Supplementary note: single and combined substitutions in a nanobody directed at a GNAT-family acetyltransferase from Halapricum

The most distinctive residue of the site considered here was an arginine on a β-strand of the target, followed directly in sequence by a glutamate, so that positive and negative charge lay side by side. The target was an acetyltransferase of the GNAT family from Halapricum, and the chain used may be one domain of a longer protein. The binder was a nanobody of 126 residues. Both chains are numbered sequentially from their first residue.

Target sequence: MTDVSVRTAGPDDAGSILEVKRAAISELAASAYTDEQVHAWAPADSALEEYRAATTTDTFQVLVAHGDEPVVGYGVLHTDDCRIEGLFVHPSRARAGIGARLLGHLEANAALLGCRRLSVISSRNATAFYESQGYDRLEDRAREIDGVELEFVLLEKPFRH

Starting nanobody sequence: QVQLVESGGGLVQAGGSLRLSCAASGRTPIIFAMGWFRQAQGKEREFVATIKWFGGSTYYTNSVKGRFTISRDDATNTVYLQMNSLKPEDTAIYYCAASTILLGGPLSKAEDYNYWGQGTQVTVSS

In silico complex, binder last:
Amino acid sequence: MTDVSVRTAGPDDAGSILEVKRAAISELAASAYTDEQVHAWAPADSALEEYRAATTTDTFQVLVAHGDEPVVGYGVLHTDDCRIEGLFVHPSRARAGIGARLLGHLEANAALLGCRRLSVISSRNATAFYESQGYDRLEDRAREIDGVELEFVLLEKPFRH
Amino acid sequence: QVQLVESGGGLVQAGGSLRLSCAASGRTPIIFAMGWFRQAQGKEREFVATIKWFGGSTYYTNSVKGRFTISRDDATNTVYLQMNSLKPEDTAIYYCAASTILLGGPLSKAEDYNYWGQGTQVTVSS
Repeated sequence: MTDVSVRTAGPDDAGSILEVKRAAISELAASAYTDEQVHAWAPADSALEEYRAATTTDTFQVLVAHGDEPVVGYGVLHTDDCRIEGLFVHPSRARAGIGARLLGHLEANAALLGCRRLSVISSRNATAFYESQGYDRLEDRAREIDGVELEFVLLEKPFRH
Repeated sequence: QVQLVESGGGLVQAGGSLRLSCAASGRTPIIFAMGWFRQAQGKEREFVATIKWFGGSTYYTNSVKGRFTISRDDATNTVYLQMNSLKPEDTAIYYCAASTILLGGPLSKAEDYNYWGQGTQVTVSS
């Protein structure tokens, strides 16, 4: 039985967070995005400073999931915008409910902060996960990353009163 | 809440120069990028230039490369756009934008920015 805990990330977690994101995005090359899109989207080491800064401010809530090993998943809430900025699980631990657990923590914290709804810009392959968690698809979003266009989906979940 | 205030717009003849500035004020979250978009009459808002706060990388749309220079002052959370060799095609409302969204890319799309100024008119006469 695998034991996974969720905690607040610190700045020293930024490297592990980037590795989880990179691994999760690389897994998408065969199913949802081209190799070129995956290469453009996968974070470079130069993003380390941005993620480190994100763990040190009230603007973000950054959570990590960990077992006996280092970080296996993370989630980021933008507290002012009531938006999920990222939610990724390492492919080796995919389909073990870690994504839903991280999302549950982010949603609970968003509700405590007074958010009336929570939005996310999701990869195409993750939209079914968010829909299963009560999110409604609003519109397609395209983004250009390093000259390569990627397709994403905006979803939103209203909170009950 | 971030408030963005642009200044420096106006009327100038083709070949002239203008310098736009934009200051971020109020309760200021971490800013990852600041940049400029423009909207000409009857057209969609288009990316002009951006500067990433960490690392200082700059990005420009092709039509302004070599003519426009974006720069910043970290102490005042201010971004500048030096516009040289202006053309009538540069006529537009110029909007300052800031991103507190953790994205990692060059931030060349409007949806990458979650704070916007009210805009300043630049008119280039022939």

The arginine is R143 of the target and its neighbor is E144. In the starting model, the binder's D112 formed a salt bridge with R143, and its L103 packed against the same residue. Elsewhere, binder residues I30, F32, F54 and L102 lay against a surface that included target residues E50, A53 and F60, while K52 paired with E50. Structures and outcomes alike were computed, not measured: every statement about binding rests on a score calculated from a modelled interface. Each design below was compared with the best design so far, which at first was the starting nanobody.

1. The first design carried F54I in CDR2. The binder's F54 had packed against E49, E50 and A53 of the target. F54I was the variant whose binding was assessed here, and that binding was predicted to be weaker than that of the best design so far, so the starting nanobody was kept. The new isoleucine could not be placed reliably in the model. A plausible reason is that isoleucine is smaller than phenylalanine and lacks its aromatic ring, leaving less surface to cover these residues.

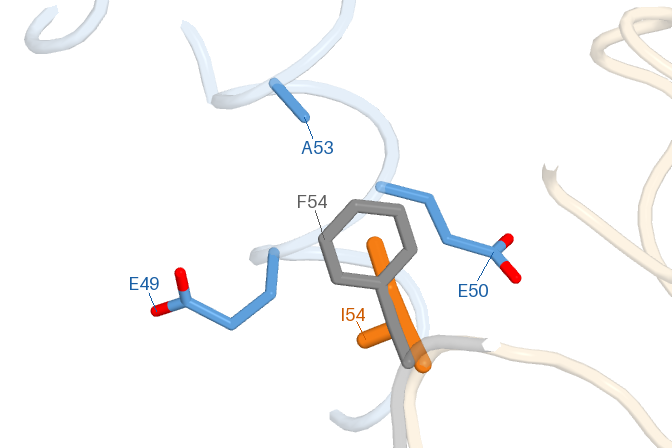
Close-up of F54I, with the old side chain in gray, the new one in orange and target residues E49, E50 and A53 in blue. These views use one predicted model apiece and draw its polar contacts as dashes; the text goes by what most predictions agree on, which may be fewer bonds.

2. The second design combined P29F+W53R+L103T. In CDR1, P29 had made only slight contact with the target's T59; in CDR2, W53 had no lasting contact; in CDR3, L103 had packed against R143. Consider this triple substitution, which was predicted to worsen binding by a large margin; the starting nanobody was kept. None of the three new side chains had a trustworthy position. Threonine is smaller and more polar than leucine, which may have weakened the cover over R143, but the three changes cannot be separated.

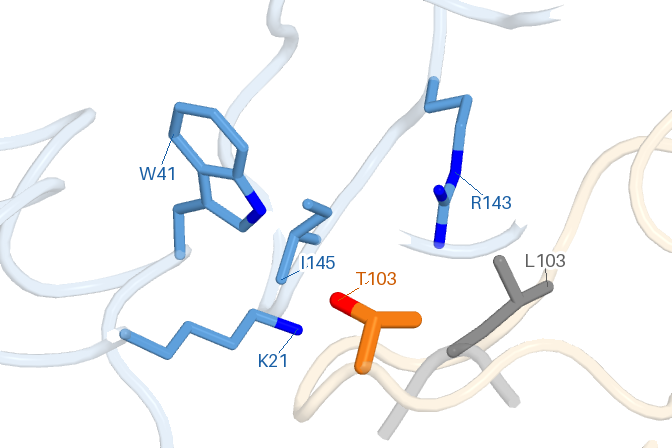
Close-up of L103T, with target residues K21, W41, R143 and I145.

3. The third design carried L102F in CDR3. L102 had packed against E50, Y51 and F60 of the target, and its backbone had hydrogen-bonded to E85. With L102F, the binder likely ranked below the best design so far, which stayed unchanged. The model did not settle on a dependable position for the phenylalanine. The larger aromatic side chain may simply have been too big for the space that leucine occupied.

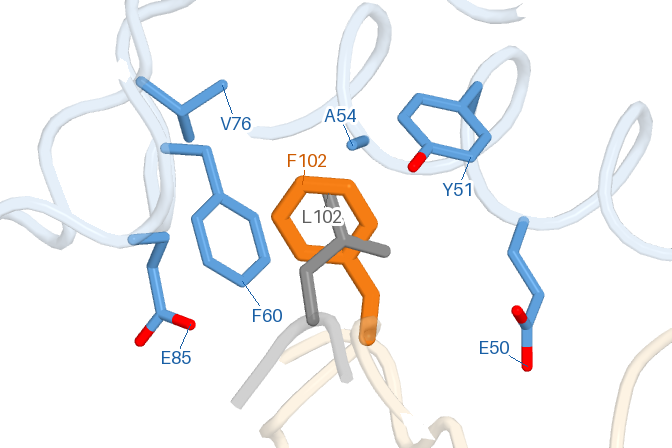
Close-up of L102F, with target residues E50, Y51, A54, F60, V76 and E85.

4. The fourth design carried D112P, also in CDR3. D112 had formed a salt bridge with the target's R143. The binding of the D112P variant was assessed next, and it was predicted to be weaker than that of the best design so far; the aspartate was retained. The contacts of the new proline could not be assigned with confidence. Proline carries no charge and so cannot replace the salt bridge, which probably accounts for at least part of the loss.

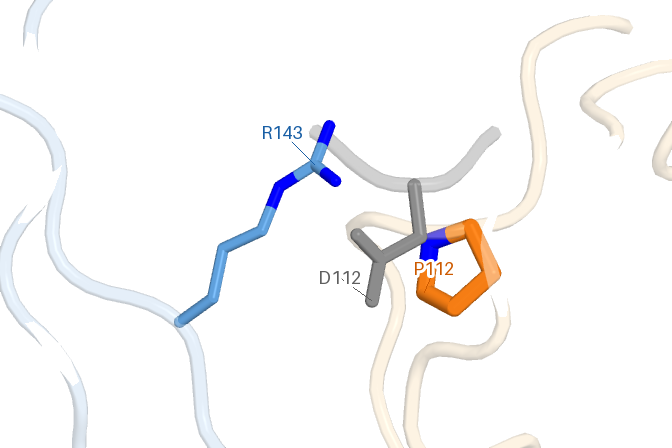
Close-up of D112P, with target residue R143.

5. The fifth design carried F32L in CDR1. F32 had packed against E50 and F60 of the target. Consider F32L, which was predicted to improve binding; it became the best design so far and was carried forward. L32 kept both contacts. The neighboring I30 now packed against T59 and F60, and its backbone hydrogen-bonded to T59. The smaller leucine may have left room for I30 to settle closer to the target, though this is an inference from the altered contacts.

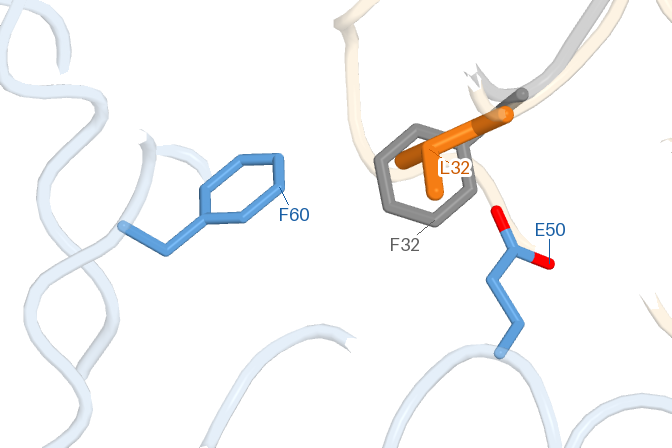
Close-up of F32L, with target residues E50 and F60.

6. The sixth design combined L32R+F54N+G104I on the F32L background. L32 packed against E50 and F60, F54 packed against E49 and A53, and G104 in CDR3 had no stable contact with the target. With these three substitutions, the binder likely ranked far below the best design so far, and none was kept. No new side chain had a pose worth interpreting. Two nonpolar contact residues had become polar or charged, which may have cost packing against F60 and A53, but the share of each change is unknown.

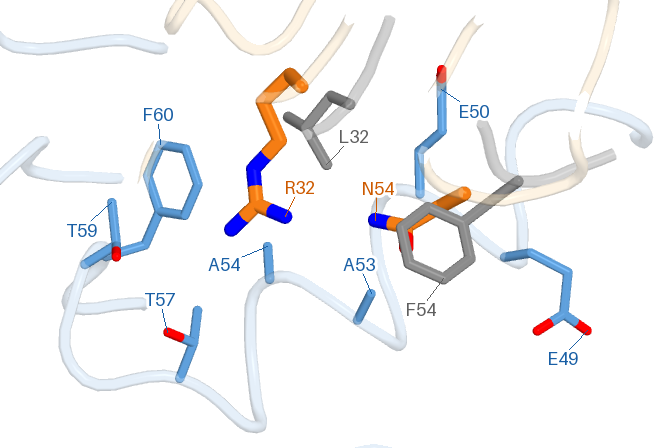
Close-up of L32R and F54N, with target residues E49, E50, A53, A54, T57, T59 and F60.

7. The seventh design combined S57Y+S108K+D112K. Neither S57 in CDR2 nor S108 in CDR3 had a persistent contact with the target, whereas D112 held its salt bridge with R143. The binding of this triple variant was predicted to be weaker than that of the best design so far, which was left as it was. None of the new residues made a lasting contact. The binder's R27 gained a salt bridge with D80, while the T100 backbone lost its hydrogen bond to H78. D112K placed a positive charge where a negative one had paired with arginine, a likely contributor, although the design did not isolate it.

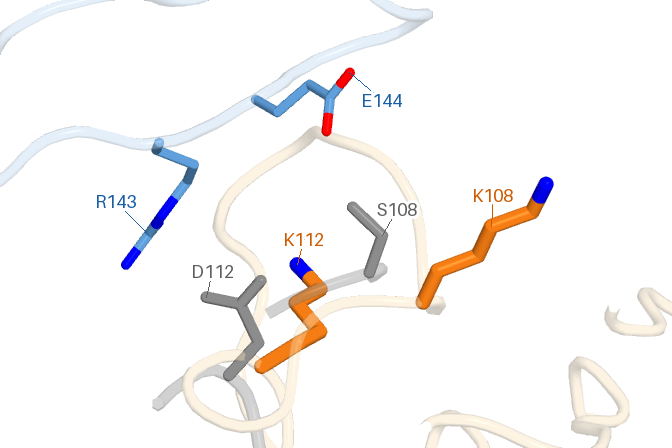
Close-up of S108K and D112K, with target residues R143 and E144.

8. The eighth design carried I30L in CDR1. I30 had packed against T57, T59 and F60, with a backbone hydrogen bond to T59. Consider I30L, which was predicted to improve binding; it was carried forward alongside F32L. L30 packed against A53, T57 and F60 and kept the backbone hydrogen bond, and the binder's L103 regained its packing against R143. Leucine and isoleucine are equally nonpolar and differ only in shape, so the gain may reflect a better fit, but the contacts explain it only in part.

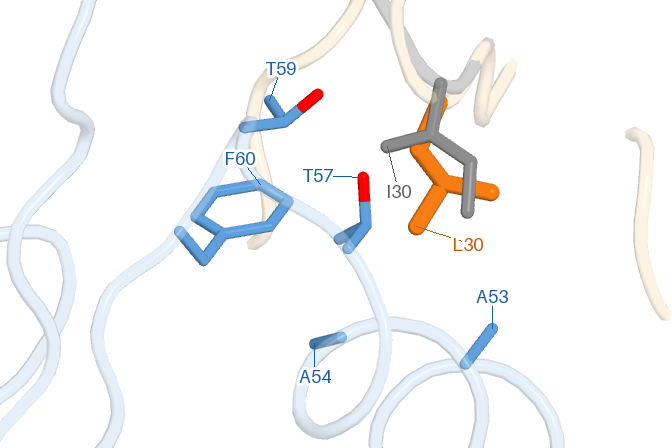
Close-up of I30L, with target residues A53, A54, T57, T59 and F60.

9. The ninth design returned to F54I, now on the improved background. F54 packed against E49, E50 and A53. With F54I, the binder likely ranked below the best design so far, and the phenylalanine stayed. This time the isoleucine was placed: it still touched E49 and E50 but no longer A53, and P106 in CDR3 lost its packing against D146. The smaller side chain probably covered less of the target.

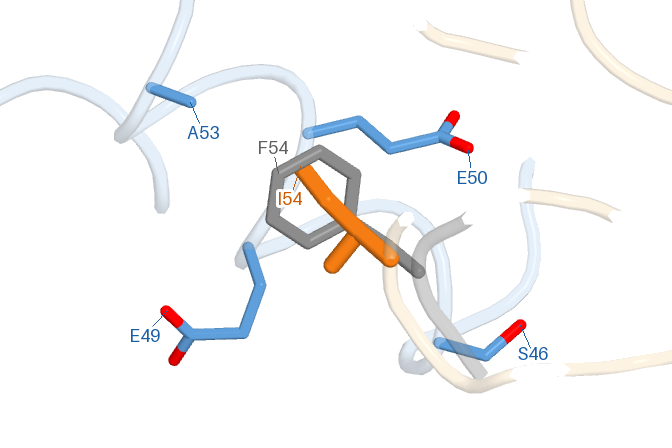
Close-up of F54I, with target residues S46, E49, E50 and A53.

10. The tenth design carried L103K in CDR3. L103 packed against R143 of the target. The binding of the L103K variant was predicted to be much weaker than that of the best design so far, and the leucine was retained. The lysine had no reliably modelled position. Lysine and arginine are both positively charged, so repulsion is a likely reason.

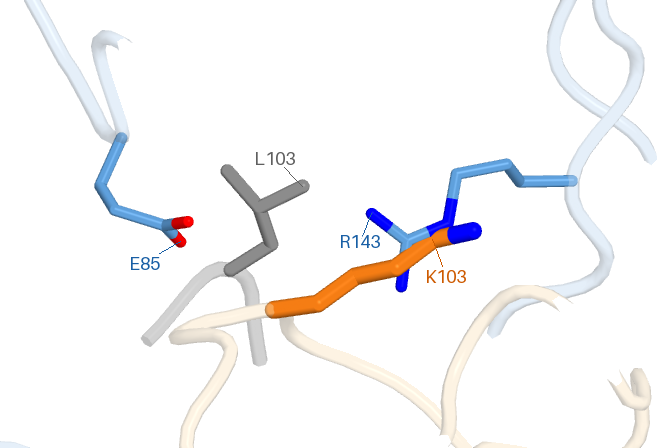
Close-up of L103K, laid onto the earlier design's pose, with target residues E85 and R143.

11. The eleventh design carried P106F in CDR3. P106 packed against D146 of the target. Consider P106F, which was predicted to improve binding; it joined F32L and I30L in the best design so far. The backbone of F106 now hydrogen-bonded to D146, including its backbone. Nearby, S108 formed a backbone-to-backbone hydrogen bond with E144, L103 packed against I145, and K109 packed against R143, while T100 lost its backbone hydrogen bond to H78. Proline's ring limits its backbone hydrogen bonding, so removing it may have helped.

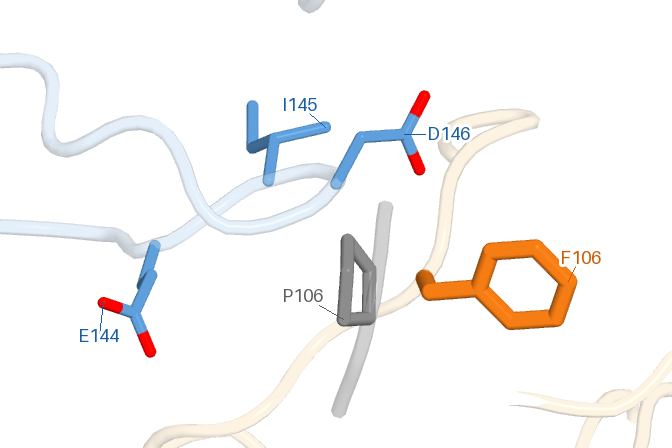
Close-up of P106F, with target residues E144, I145 and D146.

12. The twelfth design combined W53M+F54I+N114D. W53 had no steady contact, F54 packed against E49, E50 and A53, and N114 in CDR3 hydrogen-bonded to D81. With these three substitutions, the binder likely ranked above the best design so far, and all three were carried forward. M53 still made no stable contact, and I54 kept E49 and E50 but not A53. D114 formed a salt bridge with R83, although it also sat near the like-charged D81. That new salt bridge may have helped, but no variant isolated it.

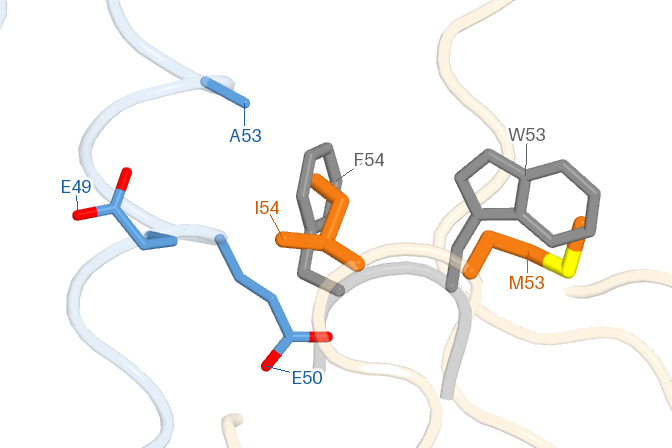
Close-up of W53M and F54I, with target residues E49, E50 and A53.

13. The thirteenth design carried L107T in CDR3. L107 had only light contact with R143, E144 and I145. The binding of the L107T variant was predicted to be weaker than that of the best design so far, so L107 was kept. The threonine side chain hydrogen-bonded to the backbone of E144, and the S108 backbone also hydrogen-bonded to E144. Against this, Y59 lost packing on D146, L102 lost packing on V76, and the L103 backbone lost its hydrogen bond to K21. These scattered losses may have outweighed the local gain.

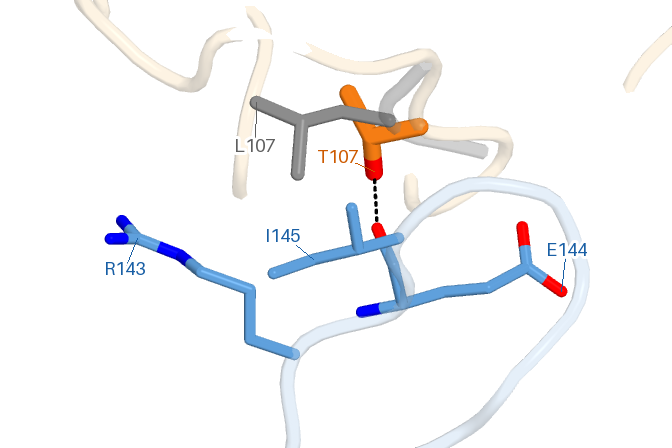
Close-up of L107T, with target residues R143, E144 and I145.

14. The fourteenth design carried K109L in CDR3. K109 packed against A142, R143, E144 and E149. Consider K109L, which was predicted to leave binding about the same; the lysine was kept. L109 held the contacts with A142, R143 and E144 but not E149, and the L103 backbone lost its hydrogen bond to K21. Most of the packing survived without the charge, which may be why little changed.

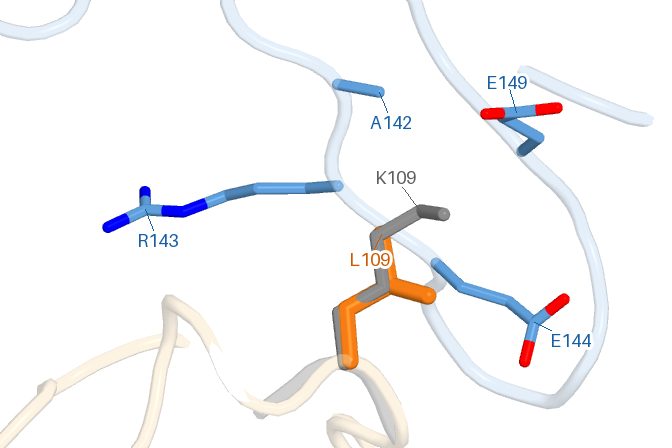
Close-up of K109L, with target residues A142, R143, E144 and E149.

15. The fifteenth design carried D112I. D112 both packed against R143 and formed a salt bridge with it. With D112I, the binder likely ranked below the best design so far, and the aspartate remained. I112 made only marginal contact with R143. I101 and L103 also lost their packing against R143, and the L103 backbone lost its hydrogen bond to K21. An uncharged isoleucine cannot form the salt bridge, a probable cause of the drop.

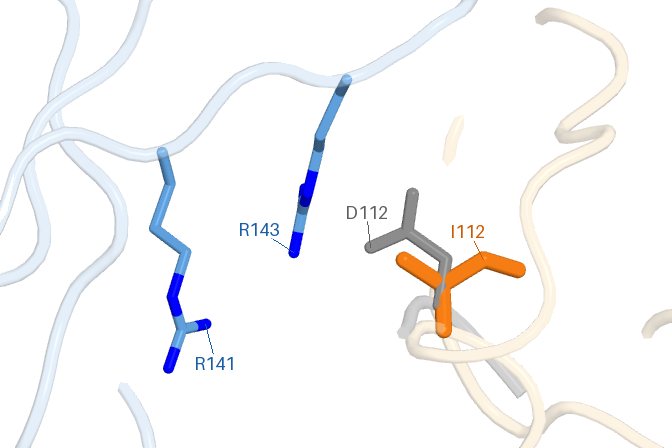
Close-up of D112I, with target residues R141 and R143.

The best design overall was therefore the one from paragraph 12, carrying I30L, F32L, W53M, F54I, P106F and N114D. It was predicted to bind far better than the starting nanobody.

Final nanobody sequence: QVQLVESGGGLVQAGGSLRLSCAASGRTPLILAMGWFRQAQGKEREFVATIKMIGGSTYYTNSVKGRFTISRDDATNTVYLQMNSLKPEDTAIYYCAASTILLGGFLSKAEDYDYWGQGTQVTVSS

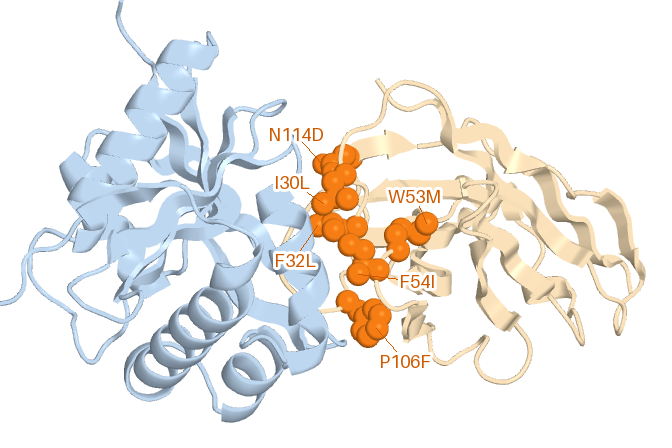
The whole final complex, with the target in pale blue, the binder in pale orange and the side chains that differ from the start as orange spheres.

What this target wants from a binder, as far as the predictions go, is a negative charge facing R143, surrounded by nonpolar side chains. At position 112 they favor aspartate: proline and isoleucine each ranked lower alone, as did lysine within a combination. At position 103 they favor leucine; lysine was much worse alone, and threonine appeared in a much worse triple. Positive charge is best avoided at both positions.

Around A53, T57, T59 and F60 of the target, the predictions favor leucine at binder positions 30 and 32, with leucine at 102 preferred over the bulkier phenylalanine. Arginine at 32 occurred only in a combination that fared far worse. Position 54 is less settled: isoleucine ranked below phenylalanine twice when changed alone, yet belonged to a triple that ranked higher. That triple also leaves the value of methionine at 53 and aspartate at 114 unproven individually, though the salt bridge from D114 to R83 is a reasonable feature to keep.

Along the strand from A142 to I145 and the adjoining D146, the predictions favor phenylalanine over proline at 106 and leucine over threonine at 107, while 109 tolerates either lysine or leucine. A new hydrogen bond is no guarantee of a better design when contacts elsewhere are lost.